User: The target is a zinc-finger domain-containing protein from Pseudomonadota, and the binder is a 93-residue minibinder.
Target sequence: MSARRSSVITTIQVDADVEEVACDGGGAYGHPLVYLPFGKKDTVVCYYCGRRFQRRSSKLPERKAH
Starting binder, the first baseline: SSSPAALAKIRAAAQPATAILRPNLIARIRAMKAQGFSEDEIKEDIRETIELAAEQFADNNAGDDPDLREVVFEEFDEFLEEMEEIIDEIMNQ

Folding the sequences together gives this model.
């Protein structure tokens, strides 16, 4: 129910054309390196550290098919 | 159906992942509490995080195999139940 405050909780932004991210925990945790493909999703989560990665909405280029 | 060995391998990989994820999510829960999020907001955020993590783990480790994916989702569902109990405990402190 709420206004999602995920913009207040750190979410790492990446460019819209990034197809996957690599995560090793940002140093402190030292978890195994993992590659996290977006696929058709715009948000992925590392299943070791819980970091959330979100592709930018790409400045709305999707309407060009017209 | 997937072999018992393949199912055991997926379970053996998922359990260490959730064990590492647990303290990281506890830190996230405590940070959200300190920022004034309600228990319901925290539970929703944690559920979404775990669901996205489970889907990613399944994509990376189980591919399109429905039996392997089911094991992944069972492991992460059990983990979500544990985290919801932890949220209740933290919010009552």
């Amino acid at each position: 129910m709420s206004a999602r405050r995920s913009s207040v909780i750190t979410t790492i932004q990446v460019d819209a054309d990034v197809e996957e991210v690599a995560c090793d925990g940002g140093g402190a945790y030292g978890h195994p390196l993992v590659y996290l493909p977006f696929g058709k999703k715009d948000t992925v989560v590392c299943y070791y550290c819980g970091r959330r990665f979100q592709r930018r909405s790409s400045k709305l280029p999707e309407r060009k098919a017209h | 159906s997937s072999s018992p060995a393949a199912l055991a391998k997926i379970r053996a990989a998922a359990q260490p992942a959730t064990a590492i994820l647990r303290p990281n999510l506890i830190a996230r829960i405590r940070a959200m509490k300190a920022q004034g999020f309600s228990e319901d907001e925290i539970k929703e955020d944690i559920r979404e995080t775990i669901e996205l993590a489970a889907e990613q783990f399944a994509d990376n480790n189980a591919g399109d195999d429905p039996d392997l994916r089911e094991v992944v989702f069972e492991e992460f569902d059990e983990f979500l139940e544990e985290m919801e109990e932890i949220i209740d405990e933290i919010m009552n402190q």
The structures and binding outcomes discussed here all come from a prediction model; none has been measured. The first candidate makes one swap in the binder's helix 1, R28→L. What happens?

Expert: Binding is predicted to stay about level, so the baseline keeps R28. That arginine rests against the target's I9 and sits close to the target's R52, which carries the same charge. L28 touches the target's V8 as well as I9. The swap removes a likely repulsion and adds apolar contact, yet the contacts don't explain why neither shows up as a gain.

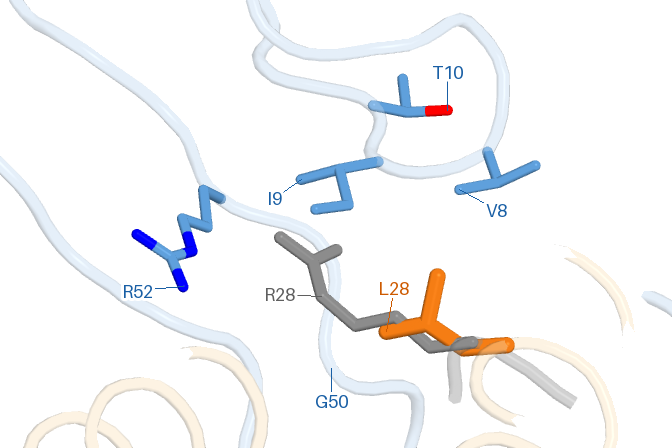
Close-up of R28→L, with the old side chain in gray, the new one in orange and the target's V8, I9, T10, G50 and R52 in blue. Each close-up shows one of several predicted models, with close polar atoms joined by dashes; the discussion ignores those that don't recur across predictions.

User: The next candidate has two swaps: Q35→N near the end of helix 1, and N61→H at the end of helix 2. How does it compare?

Expert: It is expected to be a stronger binder, and both swaps enter the baseline. N35 still touches the target's V8, as Q35 did, despite its shorter side chain. At 61, the old asparagine only brushed the target's Y47, while H61 makes full contact with it. A plausible reason for the gain is that histidine's aromatic ring suits a tyrosine, but the swaps came together, so neither can claim the credit.

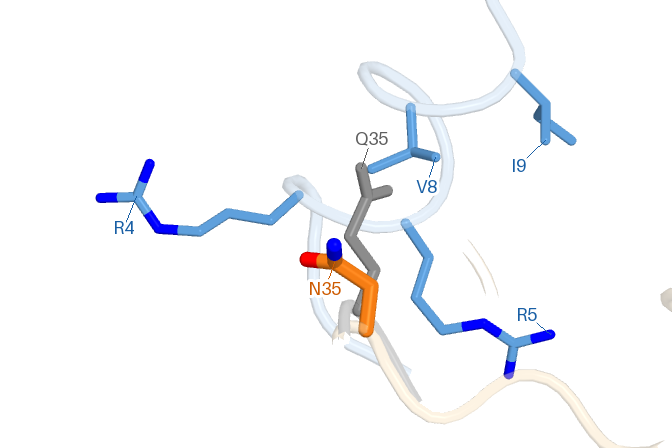
Close-up of Q35→N beside the target's R4, R5, V8 and I9.

User: Now L21→R in the middle of helix 1, together with E41→V early in helix 2. What does that do?

Expert: The pair is predicted to diminish binding severely, so the baseline is unchanged. L21 lies against the target's Y47, Y48 and C49, and its backbone hydrogen-bonds with the backbone of Y48. R21 loses that bond and both tyrosines, touching only C49 and G50. E41 had a salt bridge with the target's R5; V41 has no steady contact. Nearby, F37 also leaves the target's I9. Probably a charged side chain fits poorly where leucine met the tyrosines, though the lost salt bridge may matter too.

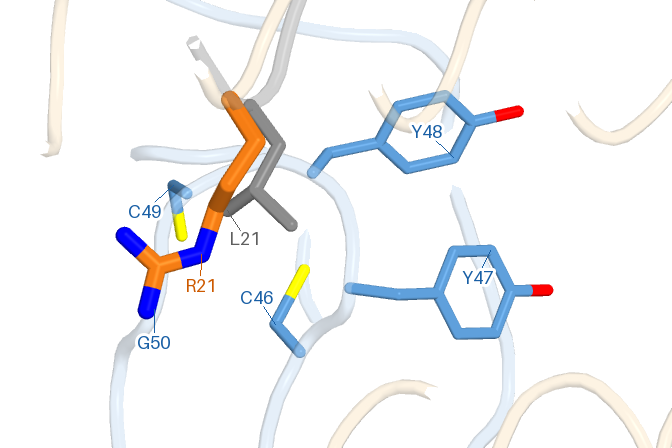
Close-up of L21→R beside the target's C46, Y47, Y48, C49 and G50.

User: What about I20→M, a single swap in helix 1?

Expert: Little change is expected in binding, and I20 stays in the baseline. The isoleucine touches the target's H31 and Y48. M20 keeps both and reaches the target's P32 too. Both side chains are apolar and similar in size, which probably explains why they perform alike.

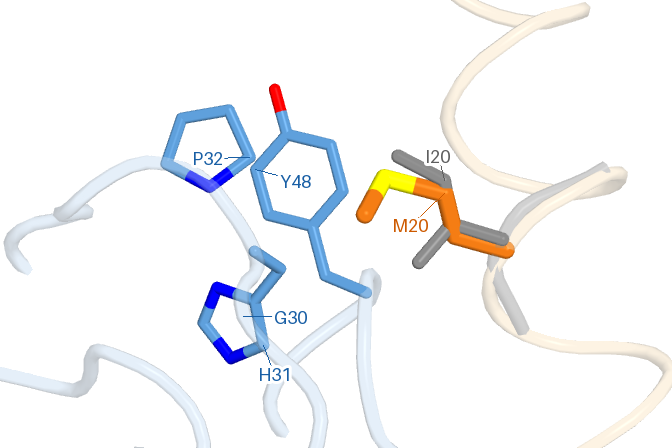
Close-up of I20→M beside the target's G30, H31, P32 and Y48.

User: The following candidate changes two helix 2 positions, L52→V and F57→S. Does it bind better or worse?

Expert: It is expected to be a far weaker binder, and the baseline stands. Before the swaps, L52 sits against the target's V45 and F57 against the target's Y47. Afterwards the model can't place the binder with confidence, so there are no new contacts worth reading. Both swaps shrink an apolar side chain, and serine is polar as well, so lost apolar contact is a likely cause. The shares of the two can't be told apart.

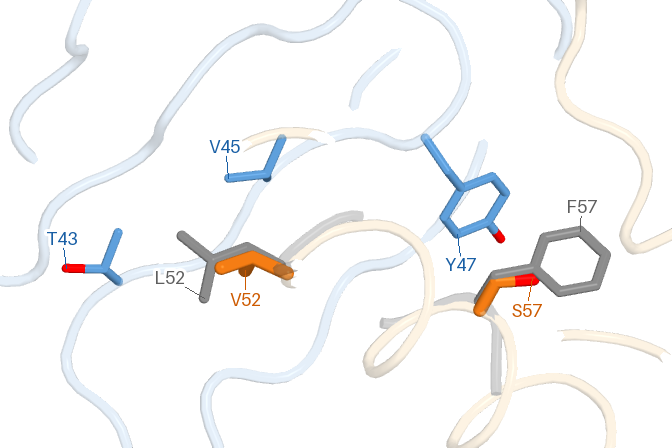
Close-up of L52→V and F57→S beside the target's T43, V45 and Y47.

User: Position 28 comes up again, this time as R28→D. What is the effect?

Expert: This swap is predicted to boost binding, and D28 joins the baseline. Like the arginine, D28 touches the target's I9, but the like charge near the target's R52 is gone. Close by, the backbone of G36 gains a hydrogen bond to the target's R4, and F37 moves from I9 to the target's M1 and R4. Negative charge probably suits this arginine-bearing surface better than positive charge, even though D28 forms no salt bridge of its own.

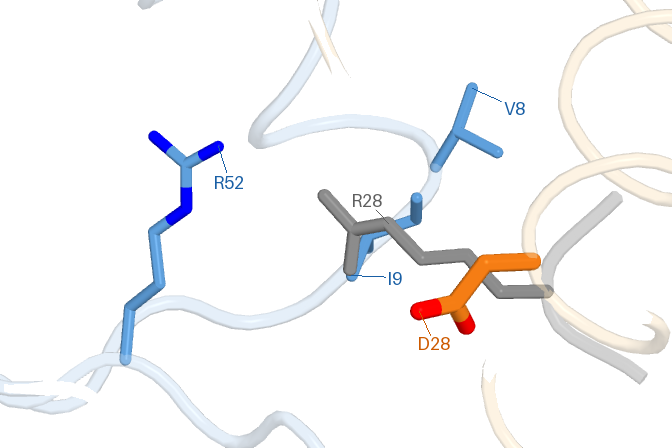
Close-up of R28→D beside the target's V8, I9 and R52.

User: Next, L21→F in helix 1 is paired with L52→E in helix 2. How does the pair fare?

Expert: Weaker binding is predicted, so both leucines remain. F21 keeps the contacts with the target's Y47, Y48 and C49, keeps the backbone hydrogen bonding with Y48, and adds G50. E52 still touches the target's V45 and forms a salt bridge with the target's R52, but D45 and E48 both lose theirs with that same arginine. One reading is that the new charge replaces existing pairings rather than adding to them. The test doesn't separate the two swaps.

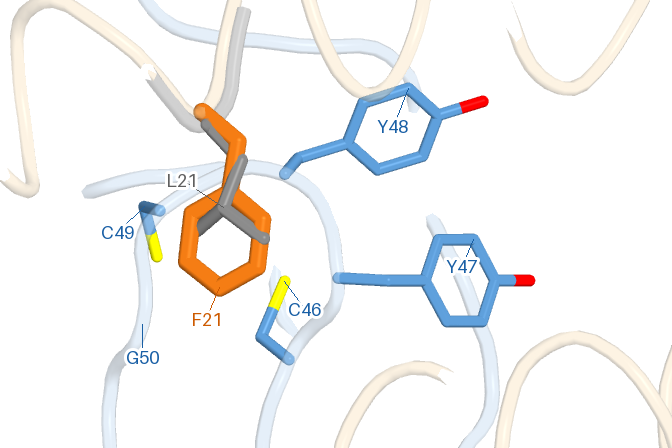
Close-up of L21→F beside the target's C46, Y47, Y48, C49 and G50.

User: What if the swaps are S2→P, in the loop at the start of the binder, and I87→T, in helix 3?

Expert: The outcome is about level, and the baseline does not change. Neither position has a steady contact with the target before or after, which probably explains the small effect. The one contact lost is between E41 and the target's M1.

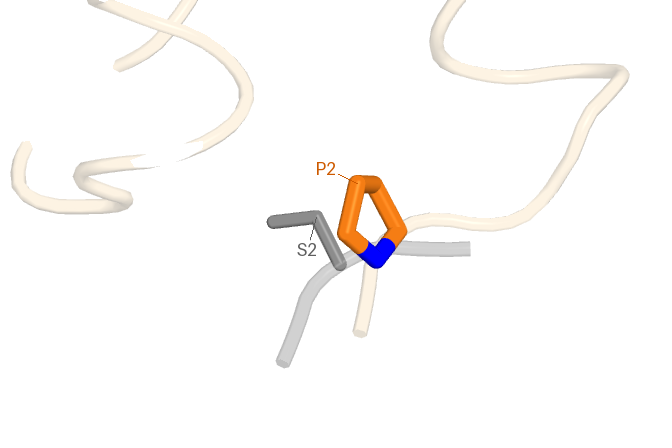
Close-up of S2→P, with no target residue near enough to be drawn.

User: The next candidate combines three swaps: I20→M in helix 1, Q56→V in helix 2 and E70→R in helix 3. Where does it land?

Expert: It is expected to be a stronger binder, and all three swaps are carried forward. M20 touches the target's H31 as well as Y48. Q56 had touched the target's L36, V44 and Y47 and hydrogen-bonded to the backbone of P37; V56 keeps only L36 and Y47. Position 70 touches nothing on the target in either form. Elsewhere, A17 gains Y47 and T49 gains V45, while D45 loses its salt bridge with R52. An apolar side chain may suit the spot beside L36 and Y47, but the gain belongs to the three together.

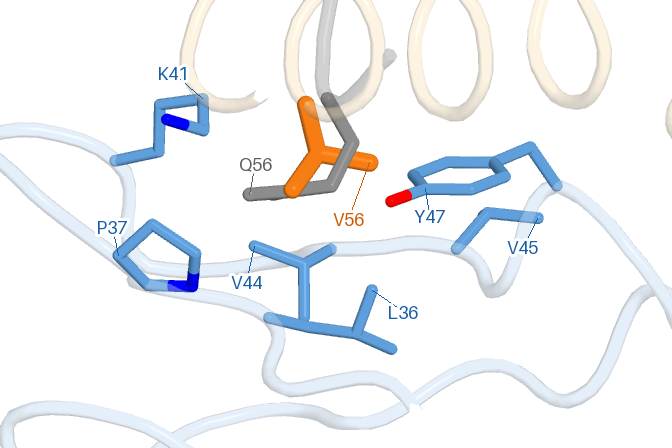
Close-up of Q56→V beside the target's L36, P37, K41, V44, V45 and Y47.

User: With V56 now in the baseline, what does V56→Y do?

Expert: It is predicted to diminish binding, so V56 stays. On paper Y56 gains a good deal: hydrogen bonds to the backbone of the target's P37, F38 and T43, plus contact with V44 and Y47. It gives up L36, however, and its neighbors lose ground. A53 leaves the target's V45, E55 leaves K41, and D59 loses its salt bridge with K41. The likely reason is size, with the bulky tyrosine disturbing contacts on either side.

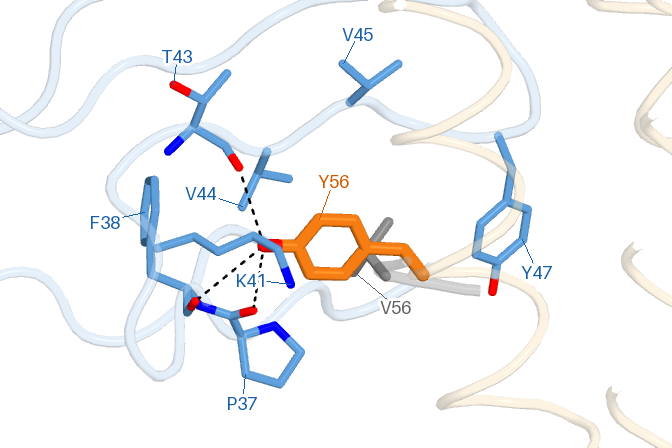
Close-up of V56→Y beside the target's P37, F38, K41, T43, V44, V45 and Y47.

User: Then three swaps at once: A17→M and N24→Q in helix 1, with A53→K in helix 2. What is the result?

Expert: Binding is predicted to be far weaker, and the baseline holds. In the baseline, A17 touches the target's Y47 and Y48, A53 touches V45 and Y47, and N24 hydrogen-bonds to the backbone of Y48 while resting on C49. The model finds no trustworthy placement for the new version, so its contacts can't be read. All three side chains grow, so crowding is a reasonable suspicion, but nothing shows which swap does the harm.

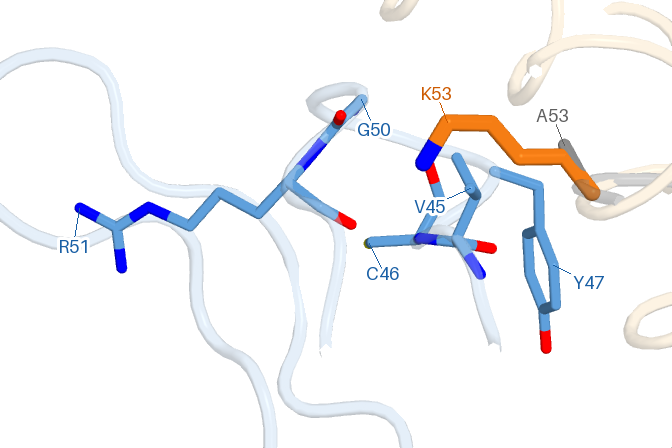
Close-up of A53→K, laid onto the earlier design's pose, beside the target's V45, C46, Y47, G50 and R51.

User: How about M20→Y in helix 1 with F57→V in helix 2?

Expert: This candidate is expected to be a much weaker binder, leaving the baseline as it was. The swapped positions keep their partners: Y20 still touches the target's H31 and Y48, and V57 still touches Y47. The losses are around them. A17 leaves Y48, N60 loses its hydrogen bond to Y47, and H61 no longer reaches Y47. Weaker contact around the two tyrosines fits the drop, but it doesn't show which swap is to blame.

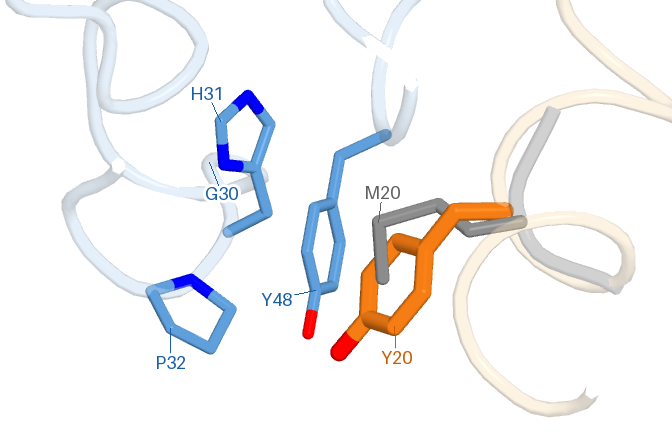
Close-up of M20→Y beside the target's G30, H31, P32 and Y48.

User: And A31→G in helix 1, with D45→N and F57→M in helix 2?

Expert: The trio is predicted to bind less well, so none of it is kept. D45 has a salt bridge with the target's R5 in the baseline, whereas N45 only grazes I9 and R52. Position 31 merely skims V8 either way, and M57 stays on Y47 as F57 did. E41 also loses its salt bridge with the target's R4. Losing negative charge opposite arginines is the likeliest cause, though the other two swaps can't be cleared.

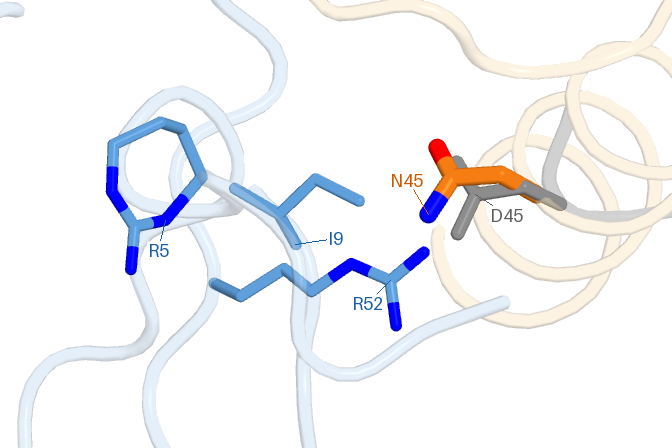
Close-up of D45→N beside the target's R5, I9 and R52.

User: Next come N24→I in helix 1 and F37→Q in the loop that follows it. Better or worse?

Expert: Worse: weaker binding is expected, and the baseline keeps N24 and F37. I24 touches the target's I9 and C49 but can't replace the asparagine's hydrogen bond to the backbone of Y48. F37 covers the target's R4, R5 and V8, while Q37 holds nothing steadily. M32 and N35 also lose their contacts with I9 and V8. The lost hydrogen bond and the lost aromatic contact could each contribute.

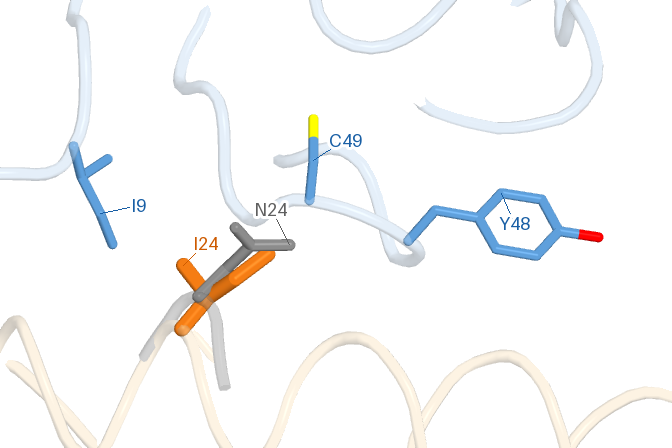
Close-up of N24→I beside the target's I9, Y48 and C49.

User: Another set of three: N24→E and N35→D in helix 1, plus T49→I in helix 2. What do the predictions say?

Expert: They point to a weaker binder, and the baseline stays put. E24 still touches the target's C49 but lacks the hydrogen bond to the backbone of Y48. D35 loses V8. T49 had hydrogen-bonded to the target's R52 and rested on V45; I49 barely meets either. Isoleucine's side chain can't hydrogen-bond, which accounts for one loss, but the overall drop is shared among three swaps.

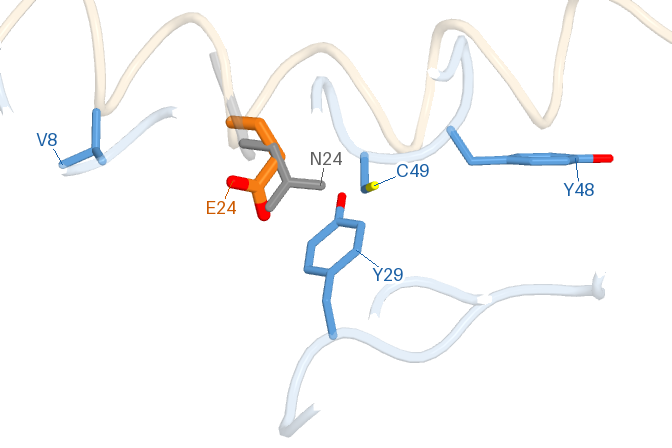
Close-up of N24→E beside the target's V8, Y29, Y48 and C49.

User: What does E48→D do, alone in helix 2?

Expert: Almost nothing, by prediction, so E48 remains. The glutamate forms a salt bridge with the target's R52, and D48 has no steady contact. Aspartate is shorter, which may be why it falls short. The level outcome suggests that this salt bridge adds little here.

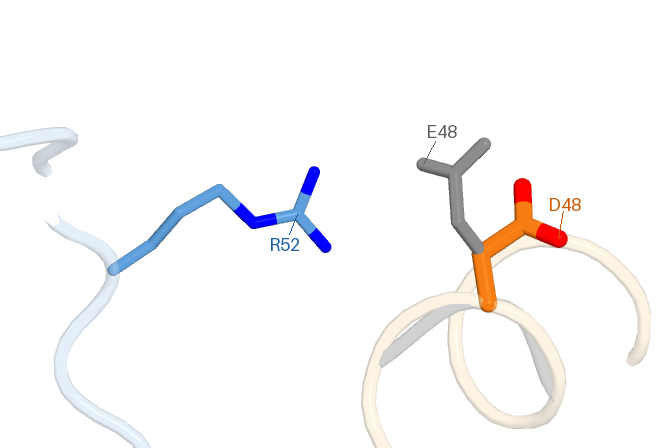
Close-up of E48→D beside the target's R52.

User: Position 56 returns with V56→M. How does that compare?

Expert: It is predicted to bind about as well as the baseline, which keeps V56. M56 holds the target's L36 and Y47 and adds P37 and V44. In exchange, T49 leaves V45 and F76 leaves Y47. Those gains and losses may roughly cancel.

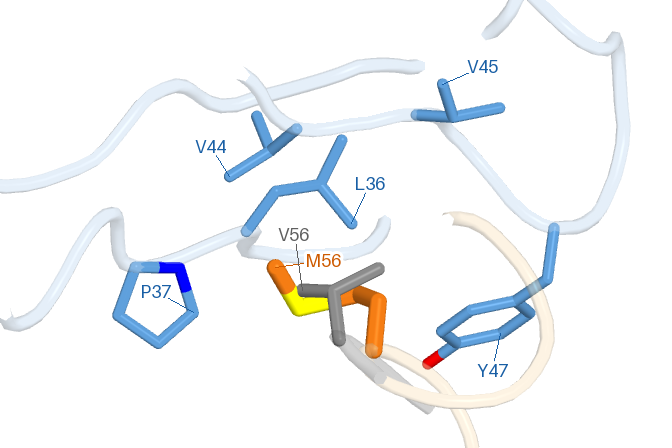
Close-up of V56→M beside the target's L36, P37, V44, V45 and Y47.

User: And F57→L, by itself in helix 2?

Expert: No real change in binding is expected, and F57 stays. L57 touches the target's Y47 just as the phenylalanine does, though H61 and F76 both lose contact with that tyrosine. A large apolar side chain seems to be enough here, aromatic or not.

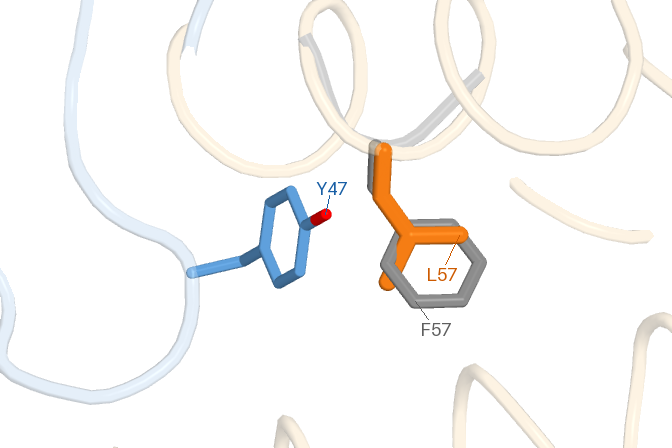
Close-up of F57→L beside the target's Y47.

User: Which design is the best overall, and how does it compare with the start?

Expert: It is the baseline that has stood since I20→M, Q56→V and E70→R were added. It also carries Q35→N, N61→H and R28→D, and it is predicted to be a much stronger binder than the start.
Best design: SSSPAALAKIRAAAQPATAMLRPNLIADIRAMKANGFSEDEIKEDIRETIELAAEVFADNHAGDDPDLRRVVFEEFDEFLEEMEEIIDEIMNQ

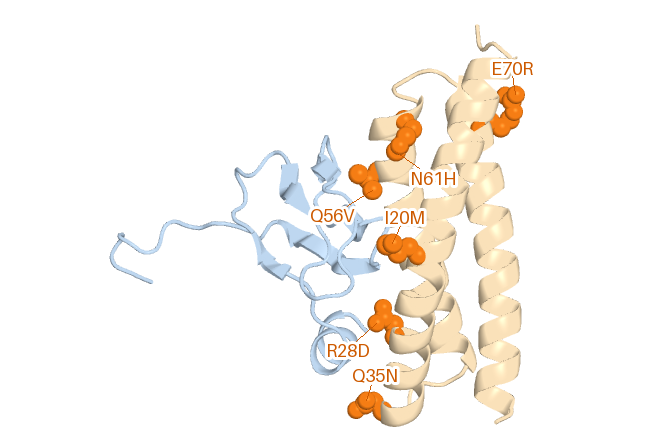
The whole final complex, with the target in pale blue, the binder in pale orange and the side chains that differ from the start as orange spheres.

User: So what does this target want from a binder?

Expert: The predictions favor an apolar core over the target's Y47, Y48 and V45, with acids facing its arginines and lysine.

In the core, L21, L52 and F57 are the safest choices. Polar or charged replacements there appear only in weaker candidates, always alongside another swap. Position 57 accepts leucine on its own, and position 20 takes isoleucine or methionine equally well. Position 56 favors valine or methionine over bulky tyrosine, even though tyrosine adds hydrogen bonds. A17 and A53 are best left small, a more tentative point because they were enlarged only together and alongside N24→Q.

At the edges, the clearest lesson is position 28, where aspartate beats arginine and leucine gains nothing over arginine. E41 and D45 pair with the target's R4 and R5, and D59 pairs with K41, so acids belong there. At 48, either acid will do.

Keep N24 for its hydrogen bond to the backbone of Y48: glutamine, isoleucine and glutamate all appear in weaker candidates, though never alone. T49, with its hydrogen bond to R52, and F37, which covers R4, R5 and V8, deserve the same caution. Above all, avoid trading core contacts for new polar ones, since extra hydrogen bonds or salt bridges did not guarantee stronger predicted binding.